# Side-chain replacements in a nanobody against YbeY

The target was the endoribonuclease YbeY from Alphaproteobacteria.

Target sequence: MSVEIDVIIDSNLWQALPQADAIVRRAIAAAAIHSGSSKGTPEVAIMLTDDADIRILNRQWRKIDKATNVLSFPATPMPGAPAESLGDIAIAFETLQREASDEGKPFENHLSHLAVHGFLHLVGYDHENDEDAEEMESLERKVLADLDIPDPYFP

Starting nanobody, numbered sequentially along the chain: EVQLVESGGGLVQPGGSLRLSCAASGFKSNPPEMSWVRQAPGKGLEWVATINQDSSDIDYVDSVKGRFTISRDNAKKSLYLQMNSLRAEDTAVYYCAAELASHSRFGDPVFYRGQGTLVTVSS

This is the structural model for those sequences.
Amino acid sequence: MSVEIDVIIDSNLWQALPQADAIVRRAIAAAAIHSGSSKGTPEVAIMLTDDADIRILNRQWRKIDKATNVLSFPATPMPGAPAESLGDIAIAFETLQREASDEGKPFENHLSHLAVHGFLHLVGYDHENDEDAEEMESLERKVLADLDIPDPYFP
Amino acid sequence: EVQLVESGGGLVQPGGSLRLSCAASGFKSNPPEMSWVRQAPGKGLEWVATINQDSSDIDYVDSVKGRFTISRDNAKKSLYLQMNSLRAEDTAVYYCAAELASHSRFGDPVFYRGQGTLVTVSS
């Protein structure tokens, strides 16, 4: 599908990666190609933020007071109406940095993975059980391969 | 396909009451937490209230405590917000929101929201 991508830089920490806007746009566009057709050109918003802001969002929506790597907010259009928005994604800089370091991944590759992951949630993929998680991960591998990013789930 | 459909909004005078409903469908299981979130004209989203799966844990933003009551009916897959003693500052689009259970390696949450229902409090 084709999408309009709105990138919001909501933390000064992202100054360490000036190309972050371009990276997430490319990742989301690649994921959209694998995600079938759409009626029109729906919008996606992605907020590049930090652990403090995402912890506040997470606490307000969950009873768990933890930072997380990504939060996804799929839109739910009225039945039979075309979606004008797919929803919103928020990504935390410090959690992303820590995960990339711990796993020996380039920061930019892990960012692309989280953007793809968040986008697949917006189009209806989930991980409520092992079978659904495996299906979503298989698609992530295919999208990331198109971006020349190694399989993130390979040990 | 997950859907959340809000209803019950409308125009009401200050001091009046409204009851909002949200019909949830397409979830594989009852969501662990459901919330009401609102957006006043020209402002960002404000969390209003949250209720856990068995209604044993309920929380409200300070500005609505004692006036609003959140509830849910898991058999009907519905969320409710009883709004009493409404004020002009309660004017907003009210969104129903739900969190999915997570089985991802990183435990990342997914939050669905509906299209919203408009509440206008005006004399």
């Amino acid at each position: 599908m084709s999408v309009e991508i709105d990138v919001i830089i909501d933390s000064n920490l992202w100054q360490a990666l000036p190309q972050a806007d371009a990276i997430v746009r490319r990742a989301i566009a690649a994921a959209a190609i694998h995600s079938g057709s759409s009626k029109g050109t729906p919008e996606v918003a992605i907020m590049l933020t930090d652990d403090a802001d995402i912890r506040i969002l997470n606490r307000q929506w969950r009873k768990i007071d933890k930072a997380t790597n990504v939060l996804s907010f799929p839109a739910t259009p009225m039945p039979g109406a075309p979606a004008e928005s797919l929803g919103d994604i928020a990504i935390a800089f410090e959690t992303l940095q820590r995960e990339a370091s711990d796993e020996g991944k380039p920061f930019e590759n892990h960012l692309s993975h989280l953007a793809v992951h968040g986008f697949l949630h917006l189009v209806g993929y989930d991980h409520e059980n092992d079978e659904d998680a495996e299906e979503m991960e298989s698609l992530e591998r295919k999208v990331l391969a198109d971006l020349d990013i190694p399989d993130p789930y390979f040990p | 396909e997950v859907q959340l459909v809000e209803s019950g909004g409308g125009l009401v005078q200050p001091g009046g009451s409204l009851r909002l409903s949200c019909a949830a469908s397409g979830f594989k299981s009852n969501p662990p937490e459901m919330s009401w979130v609102r957006q006043a004209p020209g402002k960002g989203l404000e969390w209003v209230a949250t209720i856990n799966q068995d209604s044993s844990d309920i929380d409200y933003v300070d500005s609505v405590k004692g006036r609003f009551t959140i509830s849910r009916d898991n058999a009907k897959k519905s969320l409710y917000l009883q709004m009493n003693s409404l004020r002009a500052e309660d004017t907003a689009v009210y969104y129903c929101a739900a969190e999915l259970a997570s089985h991802s390696r990183f435990g990342d949450p997914v939050f669905y929201r509906g299209q919203g229902t408009l509440v206008t409090v005006s004399s």

Every structure and effect described here came from a computer model's view of the interface, not from measurement.

## CDR3 along the target's histidines and strand

The first variant carried H103R in the binder's CDR3. His103 had shared a backbone hydrogen bond with target His127, rested against Glu128 and Asn129, and hydrogen-bonded to Asp130. Predicted binding was essentially unchanged, so the starting design remained the incumbent, the best design so far. Arginine kept these partners and formed a salt bridge with target Asp130, perhaps worth little more than the hydrogen bond it replaced.

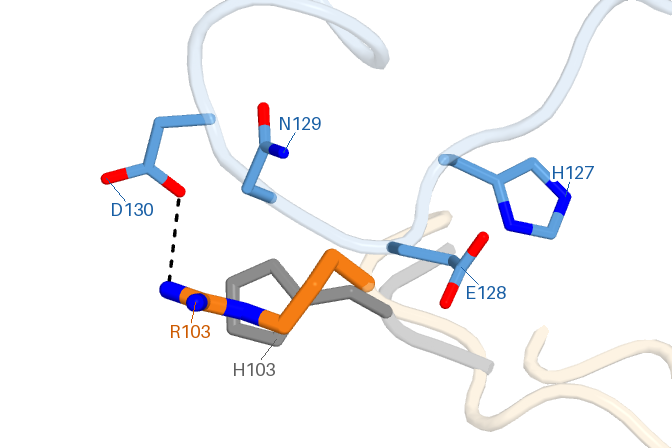
H103R beside target His127, Glu128, Asn129 and Asp130, with the old side chain gray, the new one orange and target residues blue. Dashes in these pictures mark polar contacts in a single prediction; the description keeps to bonds found in a majority of the models.

P109A replaced a CDR3 proline that had leaned on target Arg62 and Leu71. It was predicted to boost binding and entered the incumbent. Ala109 made backbone hydrogen bonds with Val70 and Ser72 in a target strand, and binder Gly107 gained one to target Thr68. Proline lacks an amide hydrogen and restricts the backbone, so its removal probably let the loop pair with the strand.

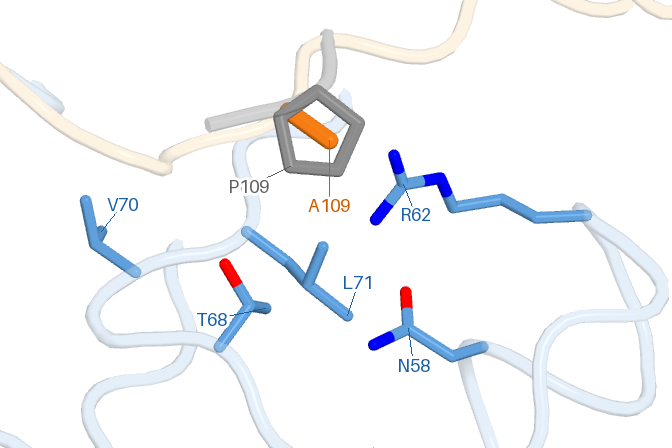
P109A with target Arg62, Thr68, Val70 and Leu71.

Next door, binder Asp108 touched target Val70 and hydrogen-bonded to His117, His121 and His127. With D108K, predicted binding was far weaker, and aspartate stayed. The model could not place this variant reliably, leaving no contacts to interpret. A long, positive side chain plausibly suited the histidine cluster much less than a compact carboxylate did.

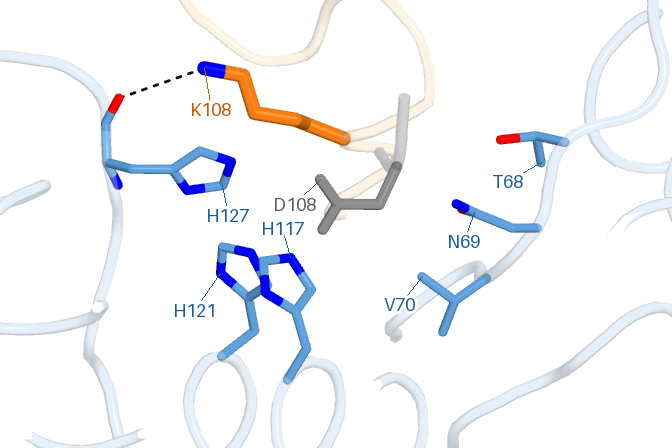
D108K with target Val70, His117, His121 and His127.

R105K changed a CDR3 arginine that formed a salt bridge with target Glu137 in the incumbent. The replacement was predicted to be advantageous and was carried forward. Lys105 found no consistent partner on the target, so the contacts did not explain the gain.

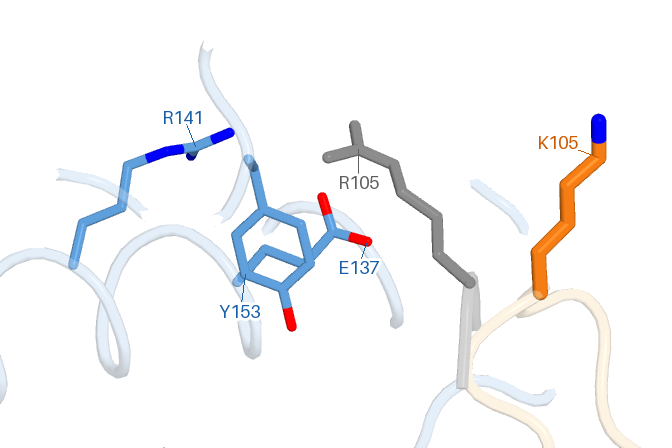
R105K near target Glu137, Arg141 and Tyr153.

D108N put a similarly sized amide in place of the binder carboxylate that engaged the three target histidines. It was predicted to diminish binding and was set aside. Asn108 still hydrogen-bonded to target His117 and His121 and added a backbone bond to Asn69, but the bond to His127 disappeared. Binder Phe106 also stopped resting on target Asn69. Size alone was apparently insufficient without the charge or the second accepting oxygen.

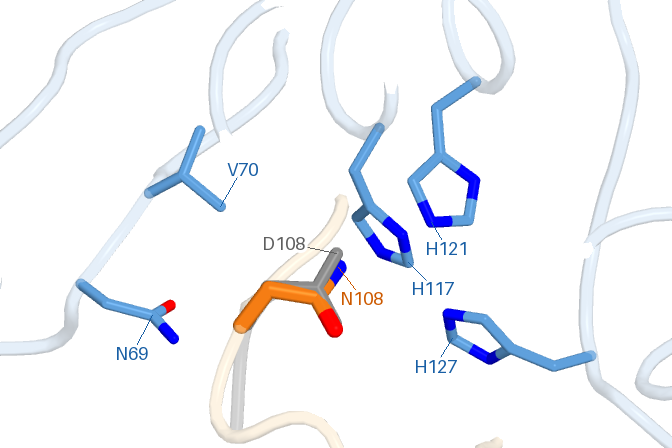
D108N with target Asn69, His117, His121 and His127.

A109P returned proline to the position where the binder's alanine paired with the backbone of target Val70 and Ser72. Predicted binding became much weaker, and the incumbent kept Ala109. Proline again lay against target Arg62 and Leu71, but both hydrogen bonds were gone, as was one from binder Phe106 to target Asn69. Together with the earlier exchange, this suggested that backbone pairing mattered more here than the ring's packing.

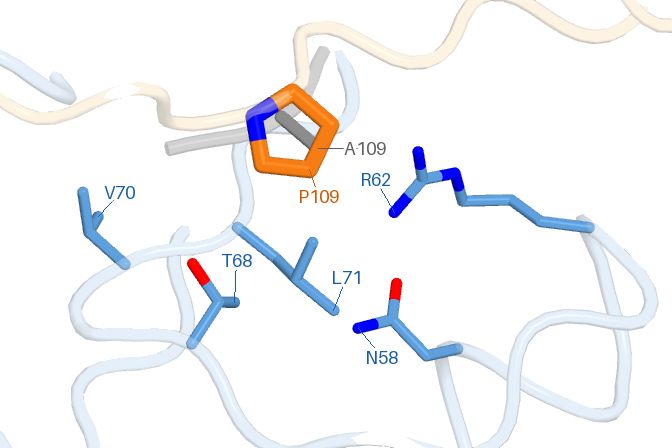
A109P with target Arg62, Val70 and Leu71.

## The two flanks of CDR3

Binder Ser102 hydrogen-bonded to target His127. Its replacement, S102N, was predicted to be tolerated without clear benefit, so serine remained. Asn102 preserved the bond and added packing against the same histidine, while binder Phe106 lost its contacts with target Asn69. The gain and losses may have cancelled.

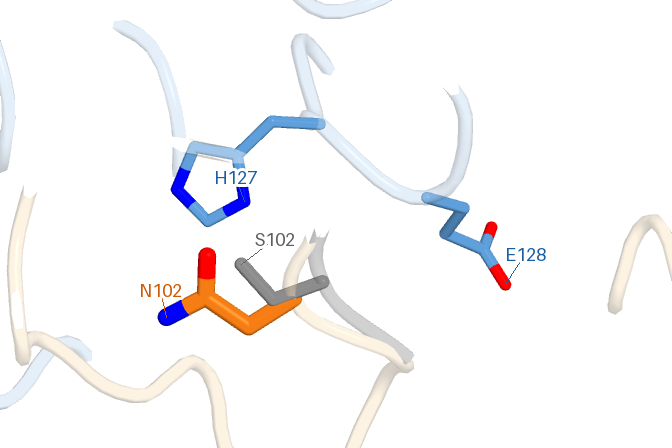
S102N beside target His127 and Glu128.

On the other flank, F111M altered a binder residue that nestled against target Trp61, Arg62 and Phe73 and paired with the backbone of Ser72. Predicted binding was stronger, making this variant the incumbent. Met111 retained all those contacts; binder Arg113 now reached target Phe73, while binder Val110 lost contact with target Ser72. A hydrophobic side chain smaller than phenylalanine may have fitted more easily between the target's helix and strand.

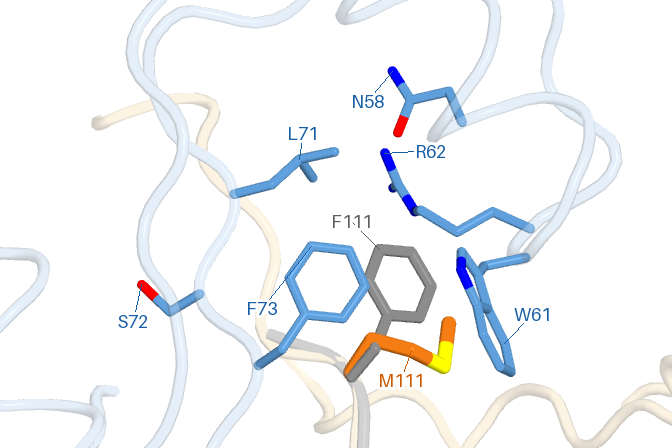
F111M with target Trp61, Arg62, Ser72 and Phe73.

D108T placed threonine where the binder's aspartate met target Val70 and the histidine cluster. It was predicted to be severely damaging and was not kept. Thr108 touched target Val70 and His117 but hydrogen-bonded only to His117. A short, neutral side chain with one hydroxyl probably could not span the cluster. Aspartate, asparagine and threonine thus ranked in the order of how fully they engaged the histidines.

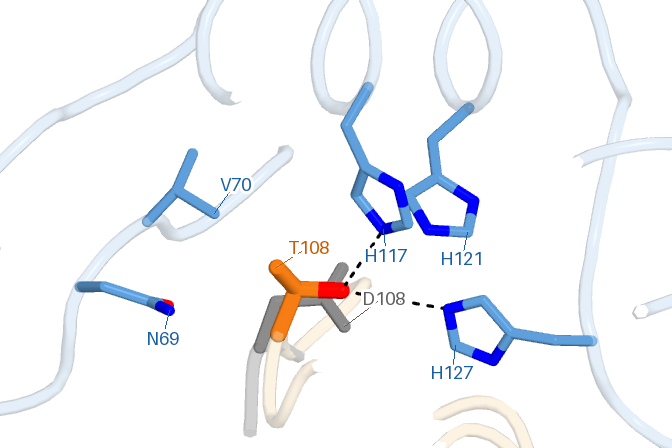
D108T with target Val70, His117, His121 and His127.

Early in CDR3, Leu100 only grazed target Asp126 and Glu128. L100N was predicted to diminish binding, so leucine was retained. Asn100 both contacted target Glu128 and hydrogen-bonded to it, while binder Ala101 lost its contact with that glutamate. The new bond may not have repaid the cost of stripping water from the amide, or leucine may have helped shape the loop.

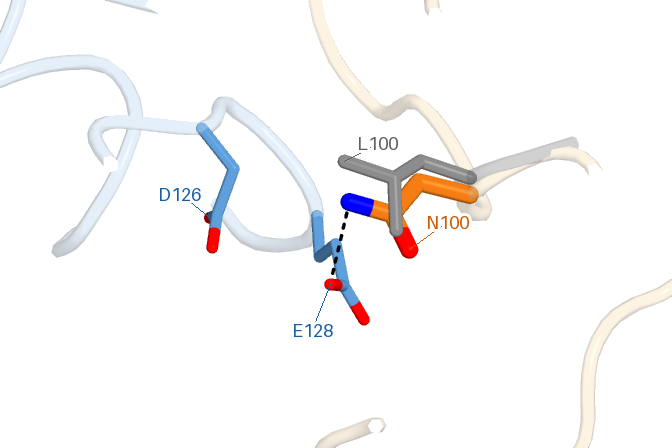
L100N near target Asp126 and Glu128.

H103R was then tried in the updated incumbent, where binder His103 still contacted the target stretch from His127 to Asp130. Once more, predicted binding hardly moved, and histidine stayed. Arginine again preserved the backbone bond to target His127 and made a salt bridge with Asp130, suggesting that the extra charge offered little in either background.

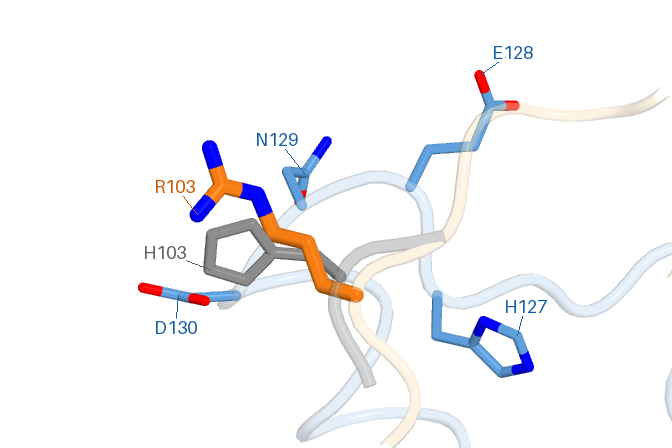
H103R with target His127, Glu128, Asn129 and Asp130.

## The target's acidic and aromatic patches

In CDR1, Lys28 formed salt bridges with target Asp126 and Asp132. K28N gave weaker predicted binding and left the incumbent in place. Asn28 reached both aspartates, but through hydrogen bonds alone, and binder Arg113 lost its contact with target Phe73. A neutral amide was probably a poorer match for this acidic patch than a positive charge.

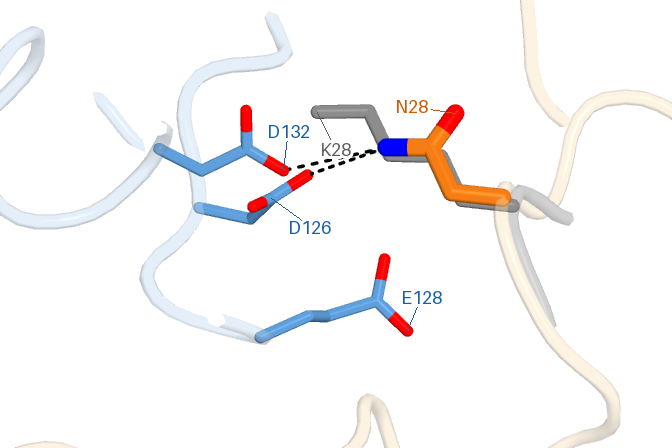
K28N with target Asp126, Glu128 and Asp132.

M111I exchanged the binder methionine lying against target Trp61, Arg62 and Phe73 for a branched side chain. The replacement was predicted to boost binding and joined the incumbent. Ile111 no longer touched target Trp61 but kept Arg62, Phe73 and the backbone bond to Ser72. Binder Glu99 gained packing against target Arg62, and the backbone bond to target Asn69 passed from binder Phe106 to Asp108. Isoleucine favors extended backbones, which may have steadied the pairing with the target strand.

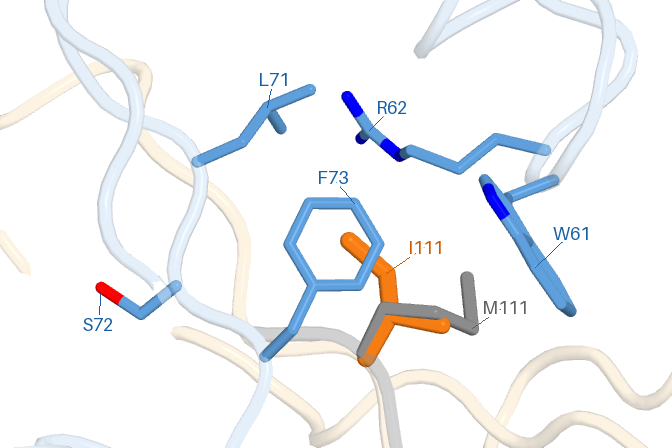
M111I with target Trp61, Arg62, Ser72 and Phe73.

K28H introduced an imidazole ring where the binder's lysine bridged target Asp126 and Asp132 and touched Glu128. It was predicted to be damaging, and lysine was kept. His28 contacted target Glu128 and hydrogen-bonded to Asp132, but formed neither salt bridge. Histidine is shorter and mostly neutral, so this result, like that for asparagine, pointed to a need for charge and reach.

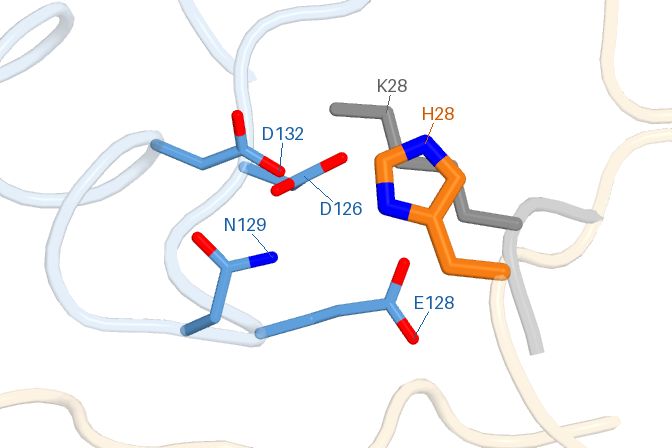
K28H with target Asp126, Glu128 and Asp132.

K105V replaced the CDR3 lysine that had no lasting contact with the target. Predicted binding stayed about level, and the incumbent was unchanged. Val105 likewise found no regular partner, although binder Asp59 gained a salt bridge with target Lys63 elsewhere. Position 105 apparently did not need a positive charge.

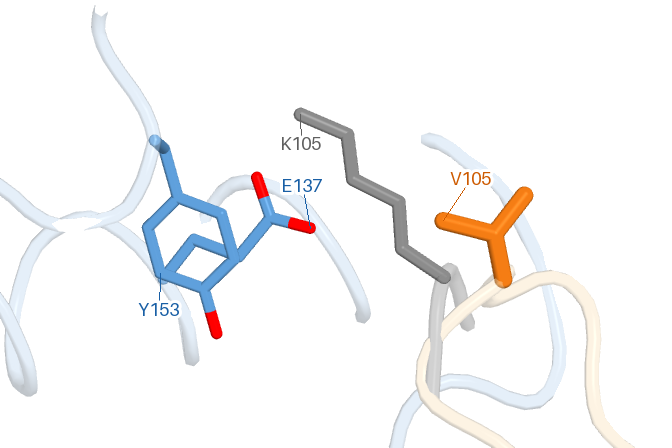
K105V near target Glu137 and Tyr153.

## The whole interface

The best design carried R105K, P109A and F111I, the last by way of methionine. Its predicted binding was far stronger than that of the start, and its interface was modelled with confidence.

Final sequence: EVQLVESGGGLVQPGGSLRLSCAASGFKSNPPEMSWVRQAPGKGLEWVATINQDSSDIDYVDSVKGRFTISRDNAKKSLYLQMNSLRAEDTAVYYCAAELASHSKFGDAVIYRGQGTLVTVSS

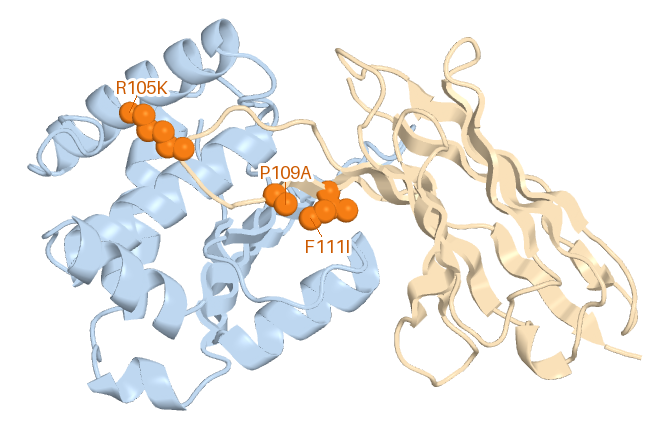
The final complex, with the target pale blue, the binder pale orange and the side chains that differ from the start as orange spheres.

Against YbeY, the predictions favored a binder with Asp108 engaging target His117, His121 and His127, and Lys28 bridging target Asp126 and Asp132. They also favored a CDR3 backbone able to pair with target Val70 and Ser72, with alanine at 109 and a hydrophobic side chain at 111, where isoleucine ranked above methionine and methionine above phenylalanine. Binder positions 102 and 103 accepted the polar alternatives tried, and 105 did about equally well with lysine or valine.

The binder choices predicted to be worth avoiding were, above all, lysine or threonine at 108 and proline at 109, followed by asparagine at 108 or 100, asparagine or histidine at 28, and arginine at 105. An added hydrogen bond or salt bridge did not by itself mean stronger predicted binding.